The target was a LexA family transcriptional regulator from Enterobacterales.

Target sequence: MGFPSPAADYTEKPISLDALCIHKPHATYFMRAGQAYLRAGIQKGATLVVDASVKPFDGSIVIVALGGEFVVKRLRLHPAPALLPLDYAGTPVPIDLDDMDENNATRIFGVMTYCVNDMRTAEFDDTPYGIDS

Starting nanobody, numbered sequentially along the chain: QVQLQESGGGLVQPGGSLRLSCIASGRTSSLFAVGWFRQVPGKERTFVSGINFIIDSTYYVNSVKGRFTISRDRAKNTVYLQMNSLKPEDTAVYYCAALAQYSDEFYWGQGTQVTVSS

This is the structural model for those sequences.
């Protein structure tokens, strides 16, 4: 009794960024980083993968309608709900969890899941931590 | 790359209705969301309603829920804000804004005035 060829069942598919990064194509879209957020690991011009179906969680990076515009912020739920800058510049913006809970889908347009940096033109934050605070 | 223009504002009595239009031109196939914002003189602009084209979802702040309806006409590249049961506190300049794929910018219209007064 012979064995079936193991290679036929184990041929790897070509790796693609779509396969690695896009779990819900119907809810996924792409943005470009208009500035660097180097302490968050985001280079200027990076491709940002955004999933509108992911429920925002503590520490997630969100696209949100805030202060009369669409902005990119980090969501903090503890110790008190707030929107934070992605880097260490700026002041936390308190949010109302009741409004967020009732209108979570009305203000948050998606959660960033992946960032694709082009490392050929990479820029690094050479500033020691704490200097910008 | 994308230009937005609002229309449909005006003067209306309390309880009345208006329909705002946000007409997009340029590279409109890249748009995936539109939001309506409003600004009262002397105050910061605030979010009102939005629509995400990718998941076909709509968003409303609590103060307009049940009174305002956002919708899209894909053929006309137009997003509408149907405003019913208008109140004096709805008086503001209304702006539309758009999110586009592969863009590092958010696109804005010039605004349309809505005035609700007796």
């Amino acid at each position: 009794m012979g064995f079936p060829s193991p290679a036929a069942d184990y041929t790897e598919k070509p790796i693609s960024l779509d396969a690695l990064c896009i779990h819900k194509p119907h809810a996924t879209y792409f943005m470009r980083a208009g500035q660097a957020y180097l302490r968050a690991g985001i280079q200027k011009g990076a491709t940002l993968v955004v999933d509108a179906s992911v429920k925002p969680f503590d520490g997630s990076i969100v696209i949100v309608a805030l202060g009369g515009e669409f902005v990119v912020k980090r969501l903090r739920l503890h110790p008190a709900p707030a929107l934070l800058p992605l880097d260490y510049a700026g002041t936390p913006v308190p949010i109302d969890l009741d409004d967020m809970d009732e209108n979570n889908a009305t203000r948050i347009f998606g959660v960033m899941t992946y960032c694709v940096n082009d490392m050929r033109t990479a820029e690094f934050d050479d500033t020691p931590y704490g200097i910008d605070s | 790359q994308v230009q937005l223009q609002e229309s449909g504002g005006g003067l209306v009595q309390p309880g009345g209705s208006l329909r705002l239009s946000c007409i997009a031109s340029g590279r409109t196939s890249s748009l995936f969301a539109v939001g309506w914002f409003r600004q009262v003189p002397g105050k910061e602009r605030t979010f009102v309603s939005g629509i995400n084209f990718i998941i076909d979802s709509t968003y409303y702040v609590n103060s307009v829920k049940g009174r305002f309806t956002i919708s899209r006409d894909r053929a006309k590249n137009t997003v509408y804000l149907q405003m019913n049961s208008l109140k004096p506190e709805d008086t503001a300049v209304y702006y539309c804004a758009a999110l586009a794929q592969y863009s590092d910018e958010f696109y804005w219209g010039q605004g349309t005035q809505v005035t609700v007064s007796s």

Every structure and binding outcome here was a prediction from computer models of the complex, and none was measured.

## Trial 1: position 99

We began in the binder's CDR3, with L to S at position 99. The leucine had rested against the target's F70, an aromatic residue on a strand. Predicted affinity fell below that of the incumbent, which was our starting design. The model could not place this variant reliably, so we had no new contacts to read. Serine was probably too small and polar to cover the ring.

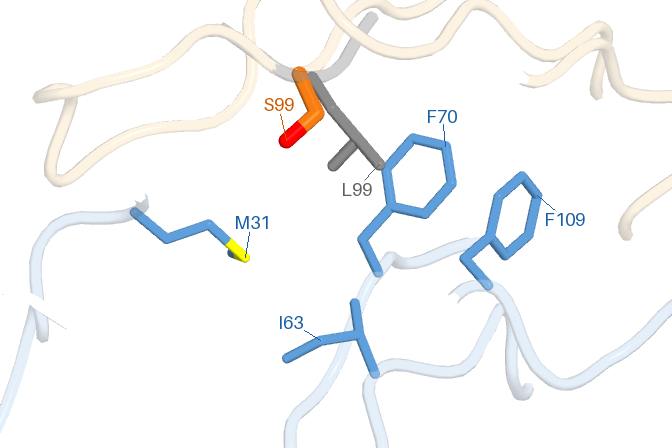
L to S at binder position 99 near target M31, I63, F70 and F109, with the old side chain gray, the new one orange and target residues blue. Dashes in these pictures mark polar contacts in a single prediction; the description keeps to bonds found in a majority of the models.

## Trial 2: position 99

Next came L to F at position 99, again replacing the leucine that touched target F70. Following this edit, predicted binding was reduced. No dependable pose emerged. Phenylalanine kept the hydrophobic character, so shape may have mattered too: a rigid ring need not fit where a branched chain did.

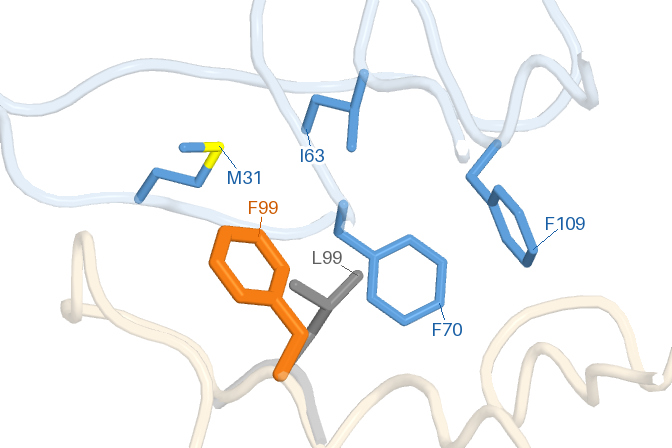
L to F at binder position 99, with target M31, I63, F70 and F109.

## Trial 3: position 99

The same leucine beside target F70 was edited again, L to K at position 99. This variant gave a predicted loss of affinity. Its placement was uncertain, but burying a charge among hydrophobic side chains would plausibly have been costly.

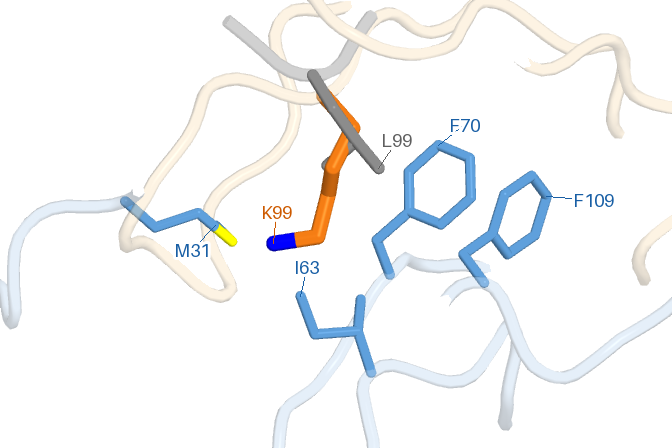
L to K at binder position 99, laid onto the earlier pose, with target M31, I63, F70 and F109.

## Trial 4: position 101

Further along CDR3, we had Q to F at position 101, where the glutamine had lain against target Y29. Once the edit was introduced, the nanobody was predicted to be a weaker binder. The model settled on no clear arrangement, leaving the cause open. An aromatic neighbour was apparently not reason enough to add a ring.

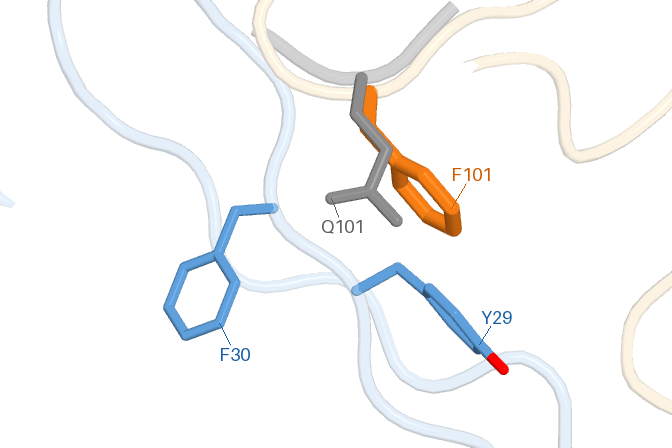
Q to F at binder position 101, with target Y29 and F30.

## Trial 5: position 59

In CDR2, the edit was Y to P at position 59. The tyrosine had packed against target F109. Predicted affinity stayed about level with the incumbent's. Proline touched target R107 instead, suggesting that the tyrosine's contact was replaceable in this design. With no gain, the tyrosine stayed.

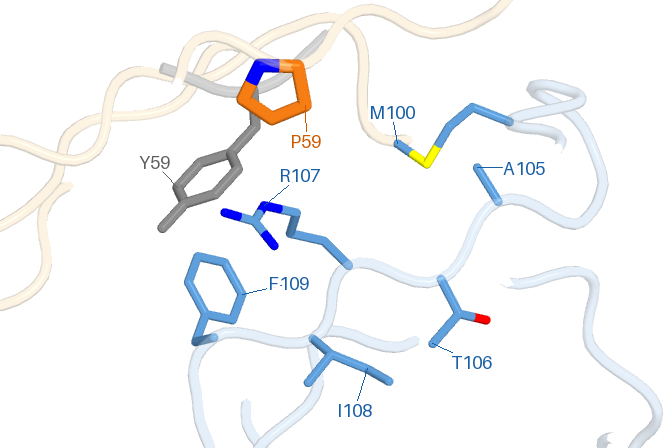
Y to P at binder position 59, with target residues including R107 and F109.

## Trial 6: position 106

Back in CDR3 came F to E at position 106, replacing a ring that had touched target M31 and F70. Following this edit, predicted binding was sharply reduced. We had no trustworthy pose, but a negative charge may have been poorly tolerated beside those hydrophobic residues and the target's acidic E69.

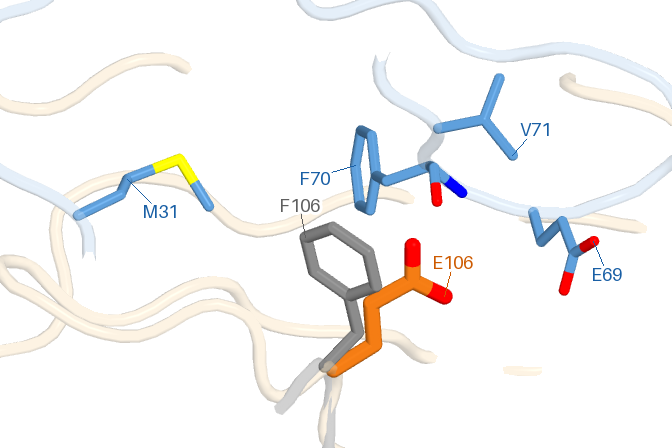
F to E at binder position 106, laid onto the earlier pose, with target M31, E69, F70 and V71.

## Trial 7: position 32

In CDR1, we had F to R at position 32. The phenylalanine had sat against target Y29 and M31. For this variant, the prediction was a loss of affinity. The complex could not be modelled with confidence. A flexible, charged arginine was probably a poor substitute for a ring on that largely nonpolar surface.

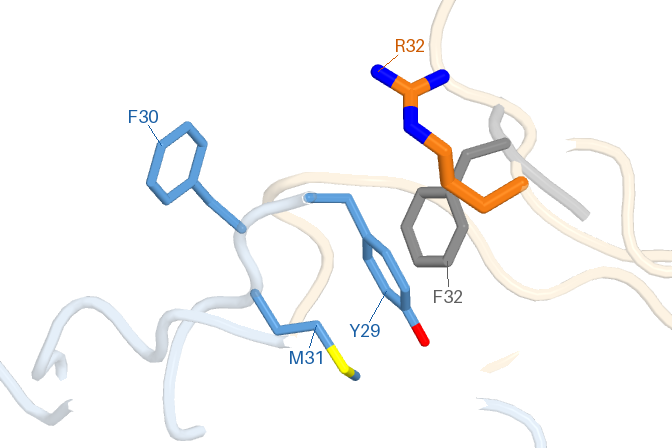
F to R at binder position 32, with target Y29, F30 and M31.

## Trial 8: position 35

Next was G to R at position 35, in CDR1, where the glycine had only grazed target F70. With the edit in place, the nanobody became a weaker binder in the prediction. Its pose was unresolved. Glycine has no side chain, and there may have been no room here for a long, charged one.

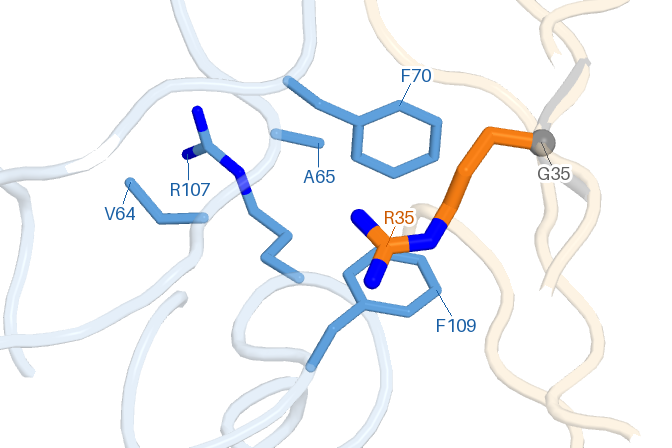
G to R at binder position 35, laid onto the earlier pose, with target residues including A65, F70 and F109.

## Trial 9: position 99

We returned to the binder leucine that contacted target F70, with L to Y at position 99. Predicted affinity dropped far below the incumbent's. No reliable pose was found. Tyrosine brought phenylalanine's bulk plus a hydroxyl, which may have lacked both space and a hydrogen-bond partner.

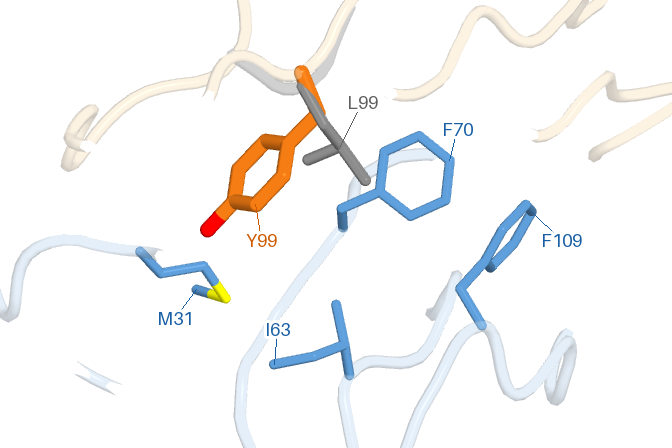
L to Y at binder position 99, with target M31, I63, F70 and F109.

## Trial 10: position 99

Then came L to W at position 99, at that same contact with target F70. Following the edit, modelled binding was greatly reduced. Again the placement was unclear. Smaller, charged and aromatic replacements had all fared worse than leucine, and the largest rings worst, which suggested a snug hydrophobic space.

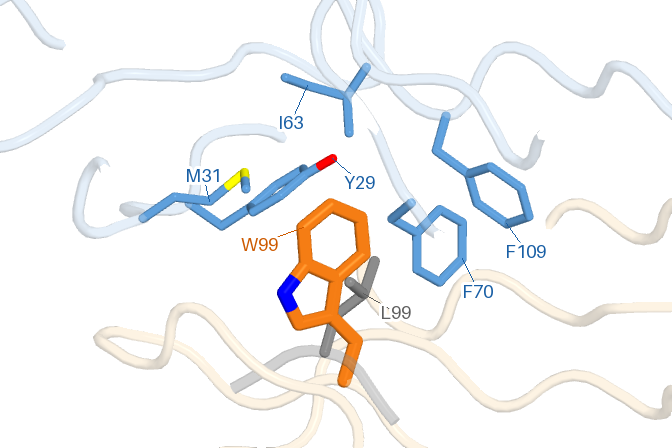
L to W at binder position 99, with target Y29, M31, I63, F70 and F109.

## Trial 11: position 106

The next edit was F to N at position 106, replacing the ring that lay against target M31 and F70. This variant gave a predicted gain in affinity and became the incumbent.

Asparagine gave up M31, but still touched F70 and hydrogen-bonded to its backbone. The neighbouring loop shifted too. Binder Q101 gained a hydrogen bond to the backbone of target F30. Binder D104 took over from S103 in pairing with the backbone of target R32, and traded packing on target G34 for A33. So the ring was dispensable. A neutral amide could probably satisfy the strand's backbone without the charge penalty we suspected for glutamate.

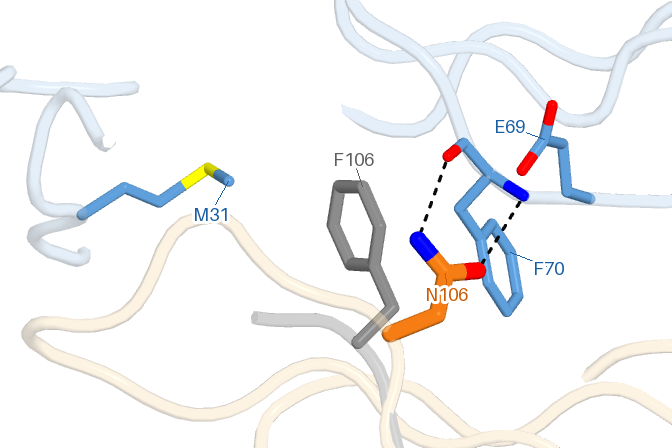
F to N at binder position 106, with target M31, E69 and F70.

## Trial 12: position 57

With N106 carried forward, we came to S to R at position 57, in CDR2. The serine had made no consistent target contact. Once arginine was introduced, the nanobody was predicted to bind more tightly, making it the new incumbent.

The arginine only brushed target A52 and E102. Binder F37 gained packing on target A65, and binder Y59 on target A105 and T106. Meanwhile, target E102 lost a salt bridge with binder R38 and contacts with binder T46 and V61. Charge attraction between R57 and E102 might have helped, but the contacts did not clearly explain the gain.

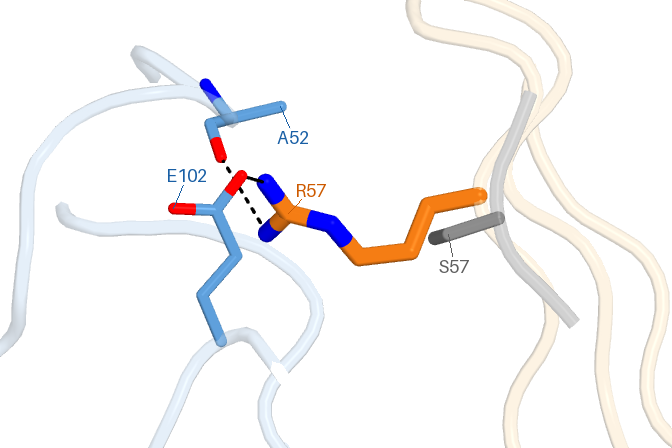
S to R at binder position 57, with target A52 and E102.

## Trial 13: position 54

Also in CDR2 was I to L at position 54, where isoleucine had packed against target A27 and Y29. The incumbent's predicted affinity was essentially retained. Leucine touched the same residues, as one might expect of an isomer. In CDR3, backbone pairing with target R32 passed from D104 back to S103, with no evident net benefit. The edit was not kept.

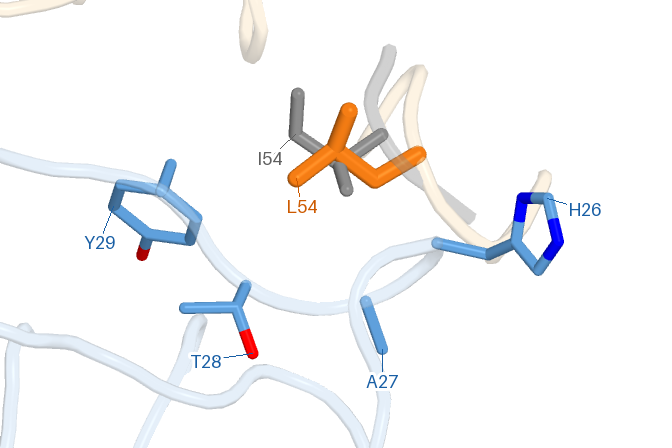
I to L at binder position 54, with target H26, A27, T28 and Y29.

## Trial 14: positions 54 and 103

Here two edits came together: I to P at position 54, and S to I at position 103. The isoleucine had contacted target A27 and Y29, while the serine, in CDR3, had only skimmed target M31 and R32. Following these edits, predicted binding was enhanced, and both entered the incumbent.

P54 kept the old contacts and added target A52. I103 reached target M31, A33, L48, V72 and M112, and paired with the backbone of R32. Binder F32 gained target V50 and I63, and the backbone of binder L31 hydrogen-bonded to target Y29. In exchange, binder R45 lost its backbone pairing with target G68, and binder Q101 lost its hold on target Y29 and F30. Filling a hydrophobic pocket with I103 was a plausible explanation, as was stiffening CDR2 with proline, but neither edit was tested alone.

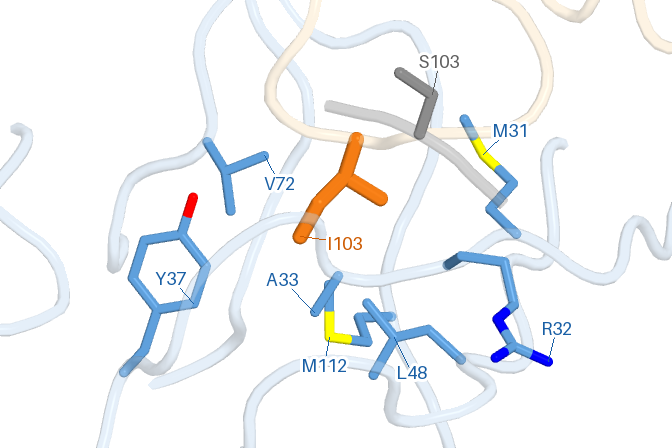
S to I at binder position 103, with the old binder laid onto the new pose, among target residues including M31, A33, L48, V72 and M112.

## Trial 15: positions 102 and 103

This pair lay in CDR3: Y to L at position 102, and I to F at position 103. The tyrosine had lain along target R32, A33 and G34. The isoleucine had nestled among target M31, A33, L48, V72 and M112 while pairing with the R32 backbone. The variant showed a large predicted loss of affinity, and the incumbent stood.

L102 now packed and paired backbones with target F30, while F103 made only glancing contact with M31 and R32. Binder Q101 lost its backbone pairing with target R32, D104 its hydrogen bond to the backbone of target Q35, and A97 its contact with target F70. The ring may have been too large for the pocket, or the loop may have needed its tyrosine. We could not separate the two.

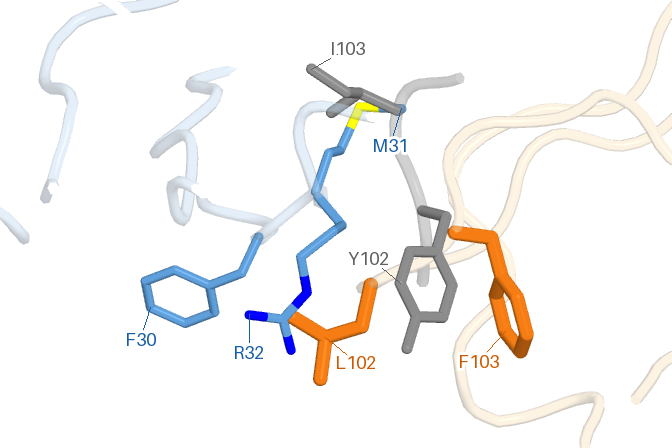
Y to L at binder position 102 and I to F at position 103, with the old binder laid onto the new pose, beside target F30, M31 and R32.

## What this target wanted

The best design came from trial 14 and carried P54, R57, I103 and N106. Its modelled interface was confident, and its predicted binding was far better than at the start.

Final sequence: QVQLQESGGGLVQPGGSLRLSCIASGRTSSLFAVGWFRQVPGKERTFVSGINFPIDRTYYVNSVKGRFTISRDRAKNTVYLQMNSLKPEDTAVYYCAALAQYIDENYWGQGTQVTVSS

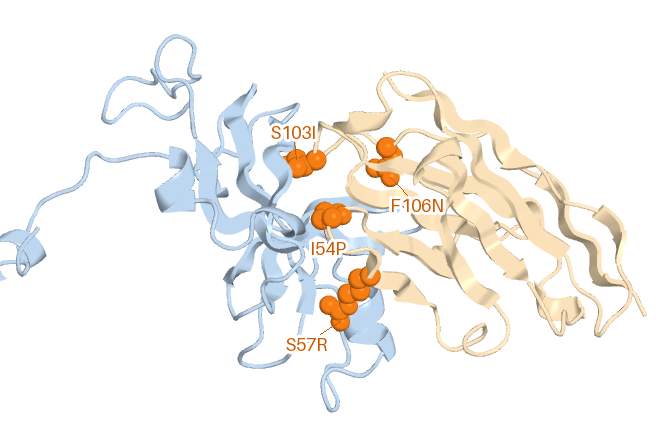
The final complex, with the target pale blue, the binder pale orange and side chains that differ from the start as orange spheres.

The predictions favored close-fitting hydrophobic side chains on the target's strands: leucine at binder position 99 against target M31, I63 and F70, and phenylalanine at 32 against target Y29, M31, V50, I63 and F109. Binder F37 and F47, never edited, extended that cover around target A65. The models also favored isoleucine at 103, in the pocket by target L48, V72 and M112, together with proline at 54, near target A27, Y29 and A52.

Around this core, they favored hydrogen bonds to the target's backbone, from binder Q101 and I103 to R32, from D104 to G34 and Q35, and from a neutral asparagine at 106 to F70. Arginine was preferred to serine at the peripheral position 57, for unclear reasons.

They disfavored the charges tried at binder positions 32, 35, 99 and 106, serine or aromatic rings at 99, phenylalanine at 101, and the combination of L102 with F103.